# Side-chain changes in a minibinder for epoxyqueuosine reductase

The starting design is an 89-residue minibinder that lays its strands against epoxyqueuosine reductase from Lactobacillales. The structures and binding effects described here are model predictions, and experiments might show something different.

Target sequence: MKSLKEEIQKLAADLNIQKIGFTKADDFEYLRASLIEQKEAGHTSGFEHKNLDERLQPKLSLEDAKTIISIGIAYPNKAEEKPEKTEYRRGSFSRGSWGEDYHHVLRRKLKELAEGIEKIAGDFNYTAMVDTGALVDVAVAARAGLGFVGKNGLLVSKEYGSWMFLGELVTNLDIEEDQPVDYGCGSCTRCVDFCPTKALLGDGRLNAQRCLSYQTQTRGVMPEEYREKIKTVIYGCDICQVVCPYNKGINSHFHPEMEPDPDLTNPELLPLLDLSNKEFANKFGNMAGSWRGKNPIQRNVVYALGNANDRSALPKLHDIAENDVRDYMVDAAEWAIEKLENKHRMRPRKR

Starting binder: MDLSTVLFEEDGKEKLGVIEPEYIELILIFYNEDGELVVELPDGDVETVESAIEEYFDEDDPEEKELADIIRESVGKSISEIKEAFDEF

Structure prediction before any mutation:
Amino acid sequence: MKSLKEEIQKLAADLNIQKIGFTKADDFEYLRASLIEQKEAGHTSGFEHKNLDERLQPKLSLEDAKTIISIGIAYPNKAEEKPEKTEYRRGSFSRGSWGEDYHHVLRRKLKELAEGIEKIAGDFNYTAMVDTGALVDVAVAARAGLGFVGKNGLLVSKEYGSWMFLGELVTNLDIEEDQPVDYGCGSCTRCVDFCPTKALLGDGRLNAQRCLSYQTQTRGVMPEEYREKIKTVIYGCDICQVVCPYNKGINSHFHPEMEPDPDLTNPELLPLLDLSNKEFANKFGNMAGSWRGKNPIQRNVVYALGNANDRSALPKLHDIAENDVRDYMVDAAEWAIEKLENKHRMRPRKR
Amino acid sequence: MDLSTVLFEEDGKEKLGVIEPEYIELILIFYNEDGELVVELPDGDVETVESAIEEYFDEDDPEEKELADIIRESVGKSISEIKEAFDEF
Repeated sequence: MKSLKEEIQKLAADLNIQKIGFTKADDFEYLRASLIEQKEAGHTSGFEHKNLDERLQPKLSLEDAKTIISIGIAYPNKAEEKPEKTEYRRGSFSRGSWGEDYHHVLRRKLKELAEGIEKIAGDFNYTAMVDTGALVDVAVAARAGLGFVGKNGLLVSKEYGSWMFLGELVTNLDIEEDQPVDYGCGSCTRCVDFCPTKALLGDGRLNAQRCLSYQTQTRGVMPEEYREKIKTVIYGCDICQVVCPYNKGINSHFHPEMEPDPDLTNPELLPLLDLSNKEFANKFGNMAGSWRGKNPIQRNVVYALGNANDRSALPKLHDIAENDVRDYMVDAAEWAIEKLENKHRMRPRKR
Repeated sequence: MDLSTVLFEEDGKEKLGVIEPEYIELILIFYNEDGELVVELPDGDVETVESAIEEYFDEDDPEEKELADIIRESVGKSISEIKEAFDEF
């Protein structure tokens, strides 16, 4: 006779969930000091769940909690097609923004999982969590044996590297728990060494205010030190993932709805500046990277044009500097114009 | 092309990481134990300079040809000198 755990594992596989693990609903009290220190140091993004006790105590999210089910879905990290070359330079959205917004995909998977468990075990109580939920997703996943928390702050597995989105069901079911994995980063510090803004502290903690992923999502004027460092990335950052040795050879393609469309994930930069709010929403609105609308993205496009040394952008940039009503767009355009005109000496190309 | 380069040490060996920001892919350039300059491609395969160029670069594209030529001219140079060549591109 199969255990409830084994039946749920089979259900997860049938639902195309790449990793599943179980941990008891004991508190995460060992995280308290680190979370307080991060907040007091000013290292939070401001997007985190506000209530510290709710982050640490599963029973505050479900009174009769007994077991947390952690899941991971592996997402694409390599596009099968590159976009056509055109007269326009292209930028990039980071891999976490490819395809359908992962919050929607994970919520559907967790709902399907919960419905399937009801067929196996009958009615039960649960709370589903995706990203904006109370718990610390990587800590839950690590305690449930999906992988370890790397020095880049992400959950890392041998099978899928860091390219998993995480979600949880906090349940009142009594399920046999898994154990943490026994492998890790060892002496590797690639992610820390490659981080262009030194946002990674070296022990799995992050100063989110320095993270380029955070900076590309802010509203208003980006602090000058970050503008050159985004290069042509207009949303997010993948550097601490692409350099991780556990990601070598990983090429996941399990979820067709998450596959990149190269014209969306690597859009032409200059034409993007001409989009209205409606046009932007129609084109990019299904991607996670569109969540703050066109304004942060268009700002980042202006920085990217300056970084790409794209002098064909100068007429548009002057128009923005003279006529745009958004002060952060005027500021960005003035920066990009100065960069293009004052650093415009082209390096000789070999002929 | 706007490249990011990082000089780093791993397992006592000096290596150059090159990140192409448009597609955010990593290439590593280093000397293997036999003293041969090799390239680790984004898929993790470690290849000779000429094999890596044939596999990864489109030499019909002028900018990619220039990058390929930088890599070809790097044989025998120190990793620091190779970084300088990429930084001057």

Binder residues Val6, Phe8, Ile19 and Leu26 gather around the target's Phe194, which sits in a helix. Binder Ile24 rests against target Val233 and Asp238, while its backbone hydrogen-bonds to Arg95. Around this largely hydrophobic centre, binder acids form salt bridges with basic target residues: Glu10 with Arg190, Glu40 with Lys248, and Asp61 and Glu64 with Lys85.

Each mutant is compared with its parent, the best design so far.

## G17Y and E66F

Binder Gly17, in strand 2, grazes target Phe194, while Glu66, in the binder's second helix, has no stable contact. Does making them tyrosine and phenylalanine improve affinity?

No, predicted affinity drops sharply, and the parent stays. The mutant cannot be placed on the target with confidence. A tyrosine may crowd the space that glycine leaves beside Phe194, but neither change is tested alone.

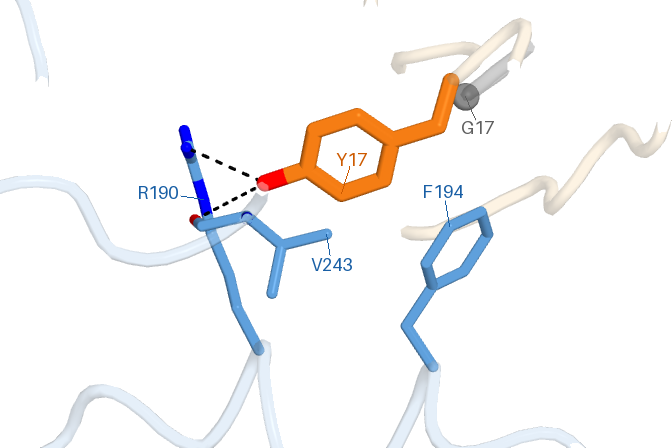
G17Y, with the old residue in gray, the new side chain in orange, and target Arg190, Phe194 and Val243 in blue. Dashes in these pictures mark polar contacts in a single prediction; the text follows the consensus of the predictions, so the two can differ.

## V75I

Binder Val75 lies in a loop with no lasting target contact. Is binding preserved, improved or reduced with isoleucine there?

It is predicted to be preserved, and the change is not kept. Isoleucine makes no regular contact either, so its extra carbon probably has nothing to act on.

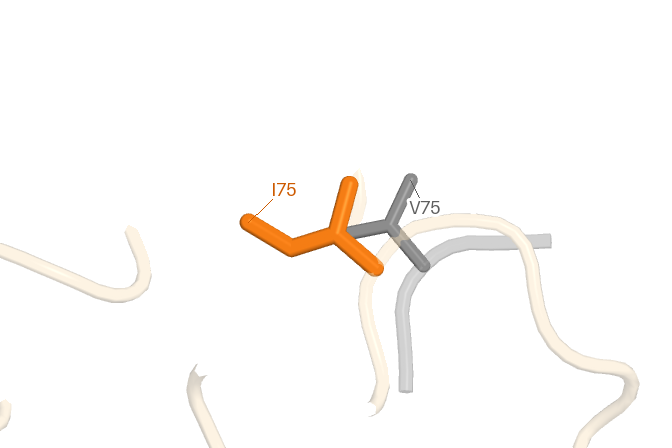
V75I, with no target residue near enough to draw.

## L28I

Binder Leu28, in strand 3, brushes target Arg190. What is the binding consequence of switching to isoleucine?

Modelled binding is essentially unaltered, so leucine stays. Isoleucine touches Arg190 just as lightly. Binder Glu64 loses its salt bridge to target Lys85, which suggests that this pair is dispensable.

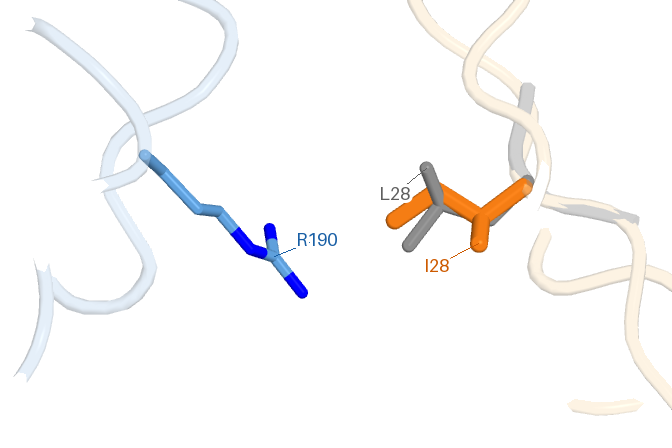
L28I beside target Arg190.

## F8T and E40Y

Binder Phe8, in strand 1, lies against target Phe194, and binder Glu40, in strand 4, pairs with target Lys248. Would you regret ordering a mutant with threonine and tyrosine in their places?

Probably: predicted binding gets much worse, and both changes are dropped. No reliable pose emerges, so there are no new contacts to inspect. Removing both an aromatic ring and a paired charge could explain the loss, though their shares are unknown.

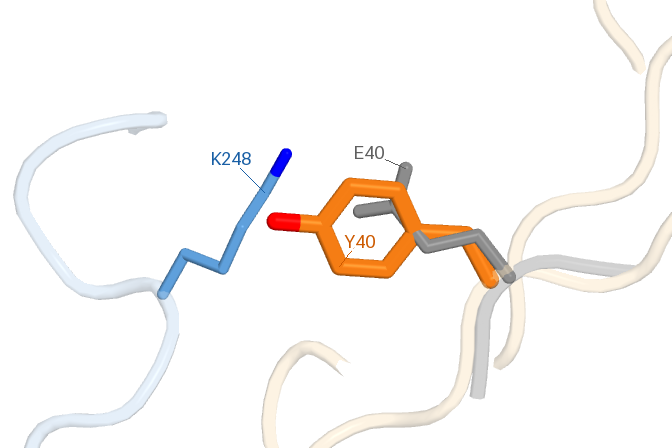
E40Y near target Lys248, with the mutant laid onto the parent's pose.

## V6F and F8T

Binder Val6 and Phe8 both meet target Phe194 from strand 1. Does affinity improve with phenylalanine at 6 and threonine at 8?

No, computed affinity drops, and the parent stands. Both new residues still meet Phe194, but binder Ile24 loses target Asp238, and binder Glu64 loses its bridge to Lys85. Both mutants containing F8T fare poorly, hinting that the ring is useful at position 8, although neither isolates that change.

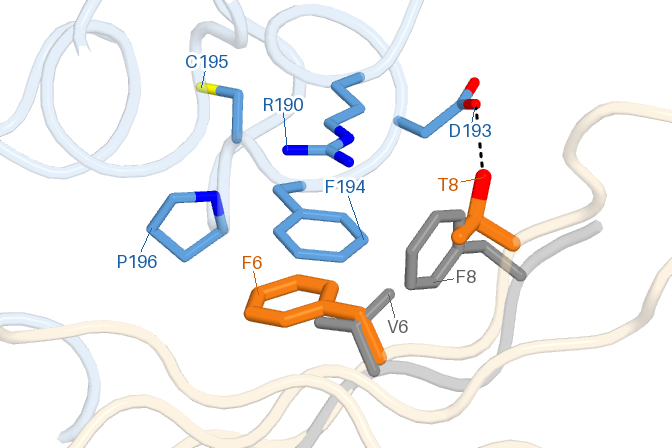
V6F and F8T with target Arg190, Asp193, Phe194, Cys195 and Pro196.

## D87F

Binder Asp87, in helix 3, has no consistent partner on the target. Does phenylalanine there preserve, improve or reduce binding?

Binding is preserved in the prediction, and the change is left behind. The ring only skims target Arg349, probably too lightly to help. Elsewhere, binder Ile19 loses its packing against target Ile239, and binder Glu22 its backbone hydrogen bond to Asn266, at no evident net cost.

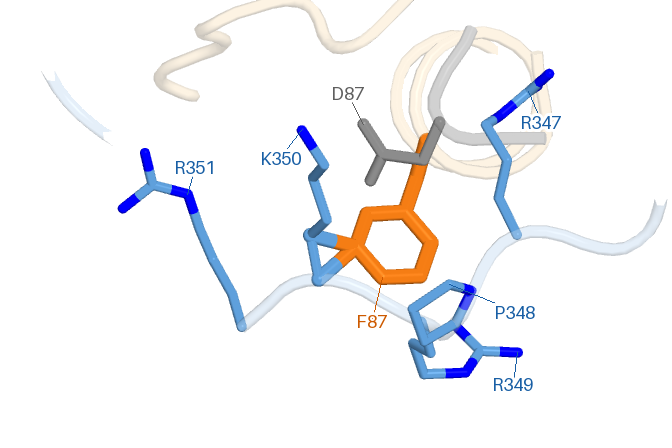
D87F alongside target residues Arg347 to Arg351.

## L26V

Binder Leu26, in strand 3, sits against target Phe194 and Val243. What does shortening it to valine mean for binding?

Predicted binding is greatly enhanced, and this mutant becomes the parent. Val26 keeps both partners and adds target Val242. Binder Phe8 also gains target Asp193, and binder Ile24 gains Ser92 and Ser94. Valine's branching close to the backbone suits a strand, and its smaller size may let the whole sheet settle more snugly on the target.

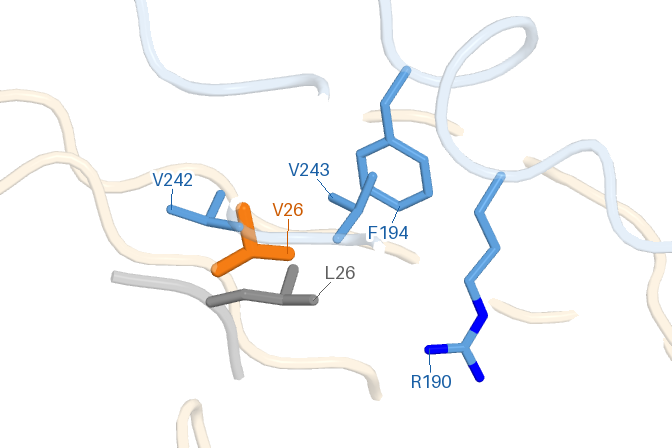
L26V among target Arg190, Phe194, Val242 and Val243.

## P21S

In the new parent, binder loop residue Pro21 leans on target Lys231, and its backbone hydrogen-bonds to Ser92. Is serine here a change you would regret?

Not really: expected binding is about the same, and the parent keeps proline. Ser21 retains both contacts and adds hydrogen bonds to target Thr232, including its backbone. Binder Asp2 also comes against Thr232. The new bonds bring no clear benefit, and the contacts do not show why.

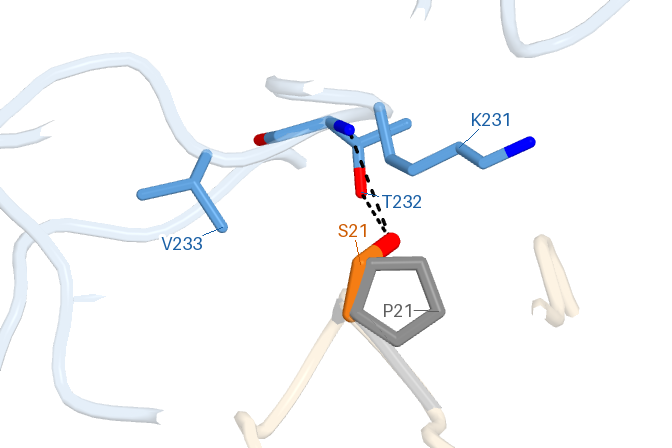
P21S with target Lys231, Thr232 and Val233.

## D2V and L3I

Binder loop residue Asp2 touches target Asn307 and Lys231, forming a salt bridge with the lysine. Its neighbour Leu3, in strand 1, only just reaches Lys231. Do valine at 2 and isoleucine at 3 improve affinity?

Yes, predicted affinity improves, and both changes join L26V in the parent. Val2 gives up the salt bridge and nestles against Lys231 and target Ala308, while Ile3 stays marginal. Binder Glu63 gains a salt bridge to target Arg89. Valine may suit the nonpolar surface offered by an alanine and a lysine's carbon chain, but its effect cannot be separated from that of L3I.

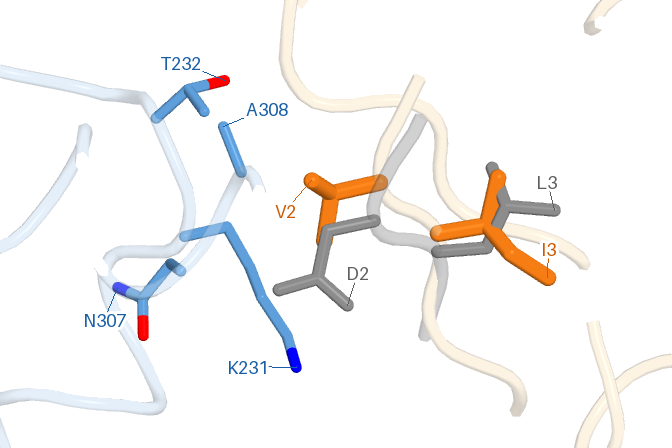
D2V and L3I near target Lys231, Thr232, Asn307 and Ala308.

## E88D and F89W

At the binder's C-terminus, Glu88 in helix 3 and Phe89 just beyond it make glancing contact with target Arg347. Is binding preserved, improved or reduced with aspartate and tryptophan?

Computed binding is preserved, and neither change is adopted. Neither new residue holds a target contact, suggesting that the touches on Arg347 contribute little.

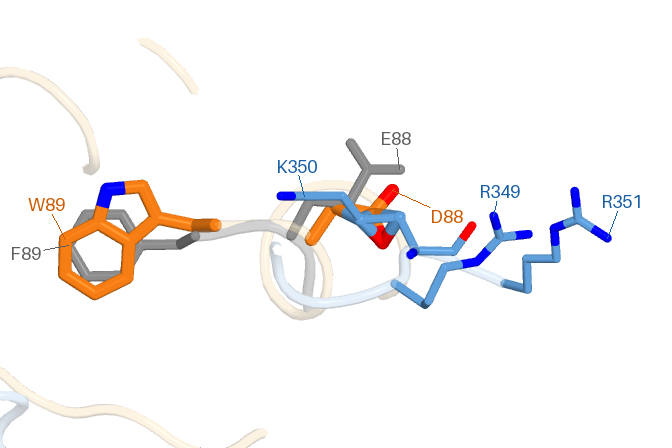
E88D and F89W with target Arg349, Lys350 and Arg351.

## D60N

Binder Asp60 sits in a loop and, unlike its neighbour Asp61, has no settled target partner. What follows from neutralising it to asparagine?

Predicted binding is much the same, and the parent is retained. Asn60 finds no partner either, so this charge probably matters little to the interface.

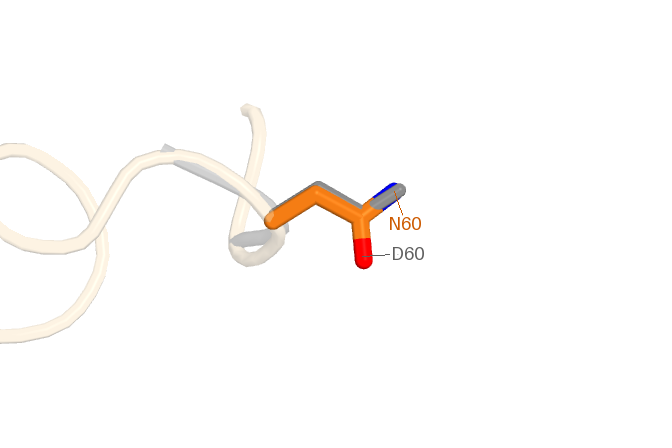
D60N, with no target residue close enough to show.

## P21S with Val2 and Ile3 present

Binder Pro21 still rests on target Lys231 and bonds through its backbone to Ser92. Does serine improve affinity in a parent that now carries D2V and L3I?

Yes, modelled affinity improves, and P21S is carried forward. Ser21 keeps proline's contacts and hydrogen-bonds to target Thr232 as before, but now its own backbone bonds to Thr232 too. Binder Val2 also gains contact with that threonine. The altered N-terminus may seat the loop so that serine bonds more effectively, which would explain why the same change is neutral in the earlier parent.

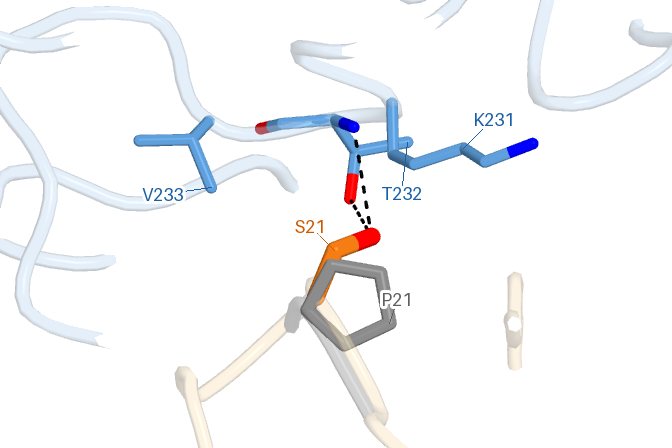
P21S beside target Lys231, Thr232 and Val233.

## E66D

Binder Glu66, in helix 2, still lacks a persistent target contact. Would you regret shortening it to aspartate?

Not really: predicted binding hardly moves, and glutamate stays. Asp66 keeps the charge and likewise has no partner, which probably explains the result. Binder Val2 picks up target Asn307 without apparent benefit.

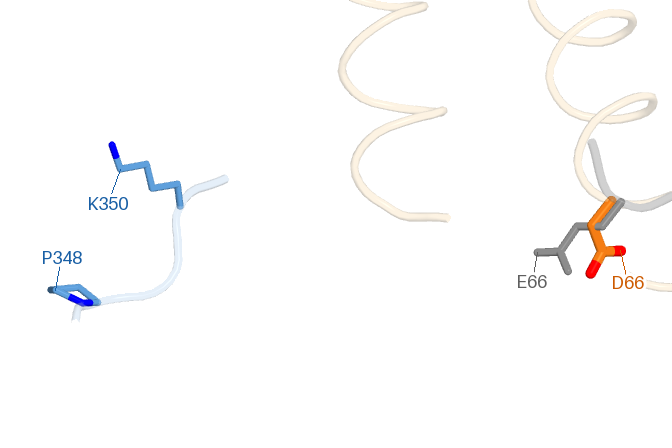
E66D with target Pro348 and Lys350.

## I24V

Binder Ile24, in strand 3, fits against target Ser92, Ser94, Val233 and Asp238, with its backbone bonded to Arg95. Does trimming it to valine improve affinity?

No, computed affinity is steady, and isoleucine stays. Val24 loses that packing but keeps the hydrogen bond, while binder Glu22 gains contact with target Arg90. The backbone bond may matter more than the side chain here, or the new contact may offset the loss.

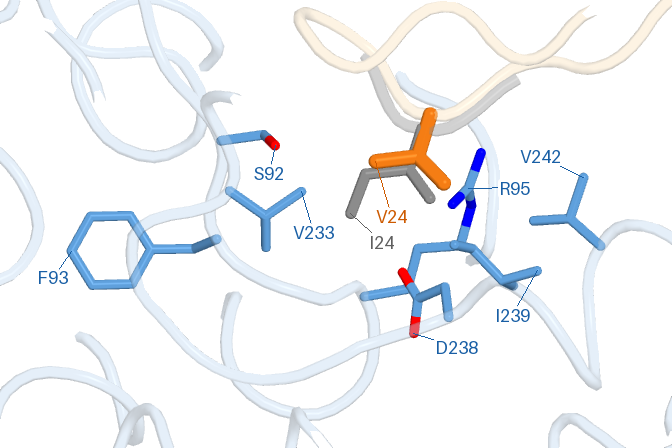
I24V among target residues including Ser92, Arg95, Val233 and Asp238.

## The resulting design

The best design carries D2V, L3I, P21S and L26V, and is predicted to bind far better than the start, in a confidently modelled pose.

Final binder: MVISTVLFEEDGKEKLGVIESEYIEVILIFYNEDGELVVELPDGDVETVESAIEEYFDEDDPEEKELADIIRESVGKSISEIKEAFDEF

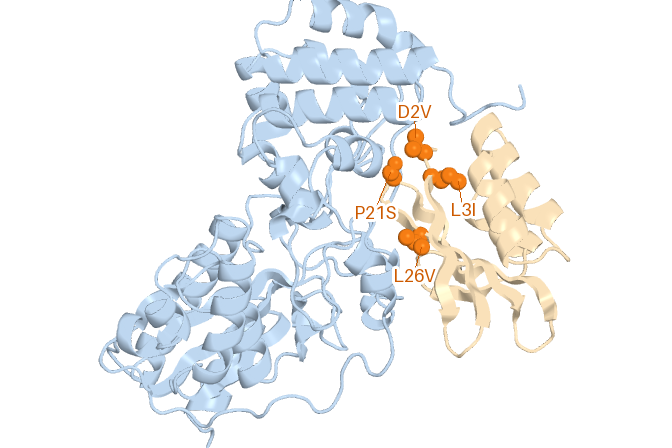
The whole final complex, with the target pale blue, the binder pale orange and the side chains that differ from the start as orange spheres.

The predictions favor a hydrophobic cluster around target Phe194, built from binder Val6, Phe8, Ile19, Val26 and Leu28. Fit appears to count for more than bulk, since the compact valine at 26 gives the one large gain. Beside target Lys231 and Thr232, they favor nonpolar Val2 and Ile3 as a pair, together with a small hydrogen-bonding serine at 21, which helps only with that pair present. Position 24 accepts isoleucine or valine, both keeping the backbone bond to target Arg95.

Around the rim, the modelled interface matches binder acids to target bases: Glu10 and Glu40 to Arg190, Glu25 to Lys82, Glu63 to Arg89, and Asp58, Asp61 and Glu64 to Lys85.

The predictions argue against replacing Phe8 with threonine or putting a large ring at Gly17, though both cautions come from double mutants whose other changes (V6F, E40Y or E66F) may share the blame. They show little to gain from the changes tried at binder positions 60, 75 and 87 to 89.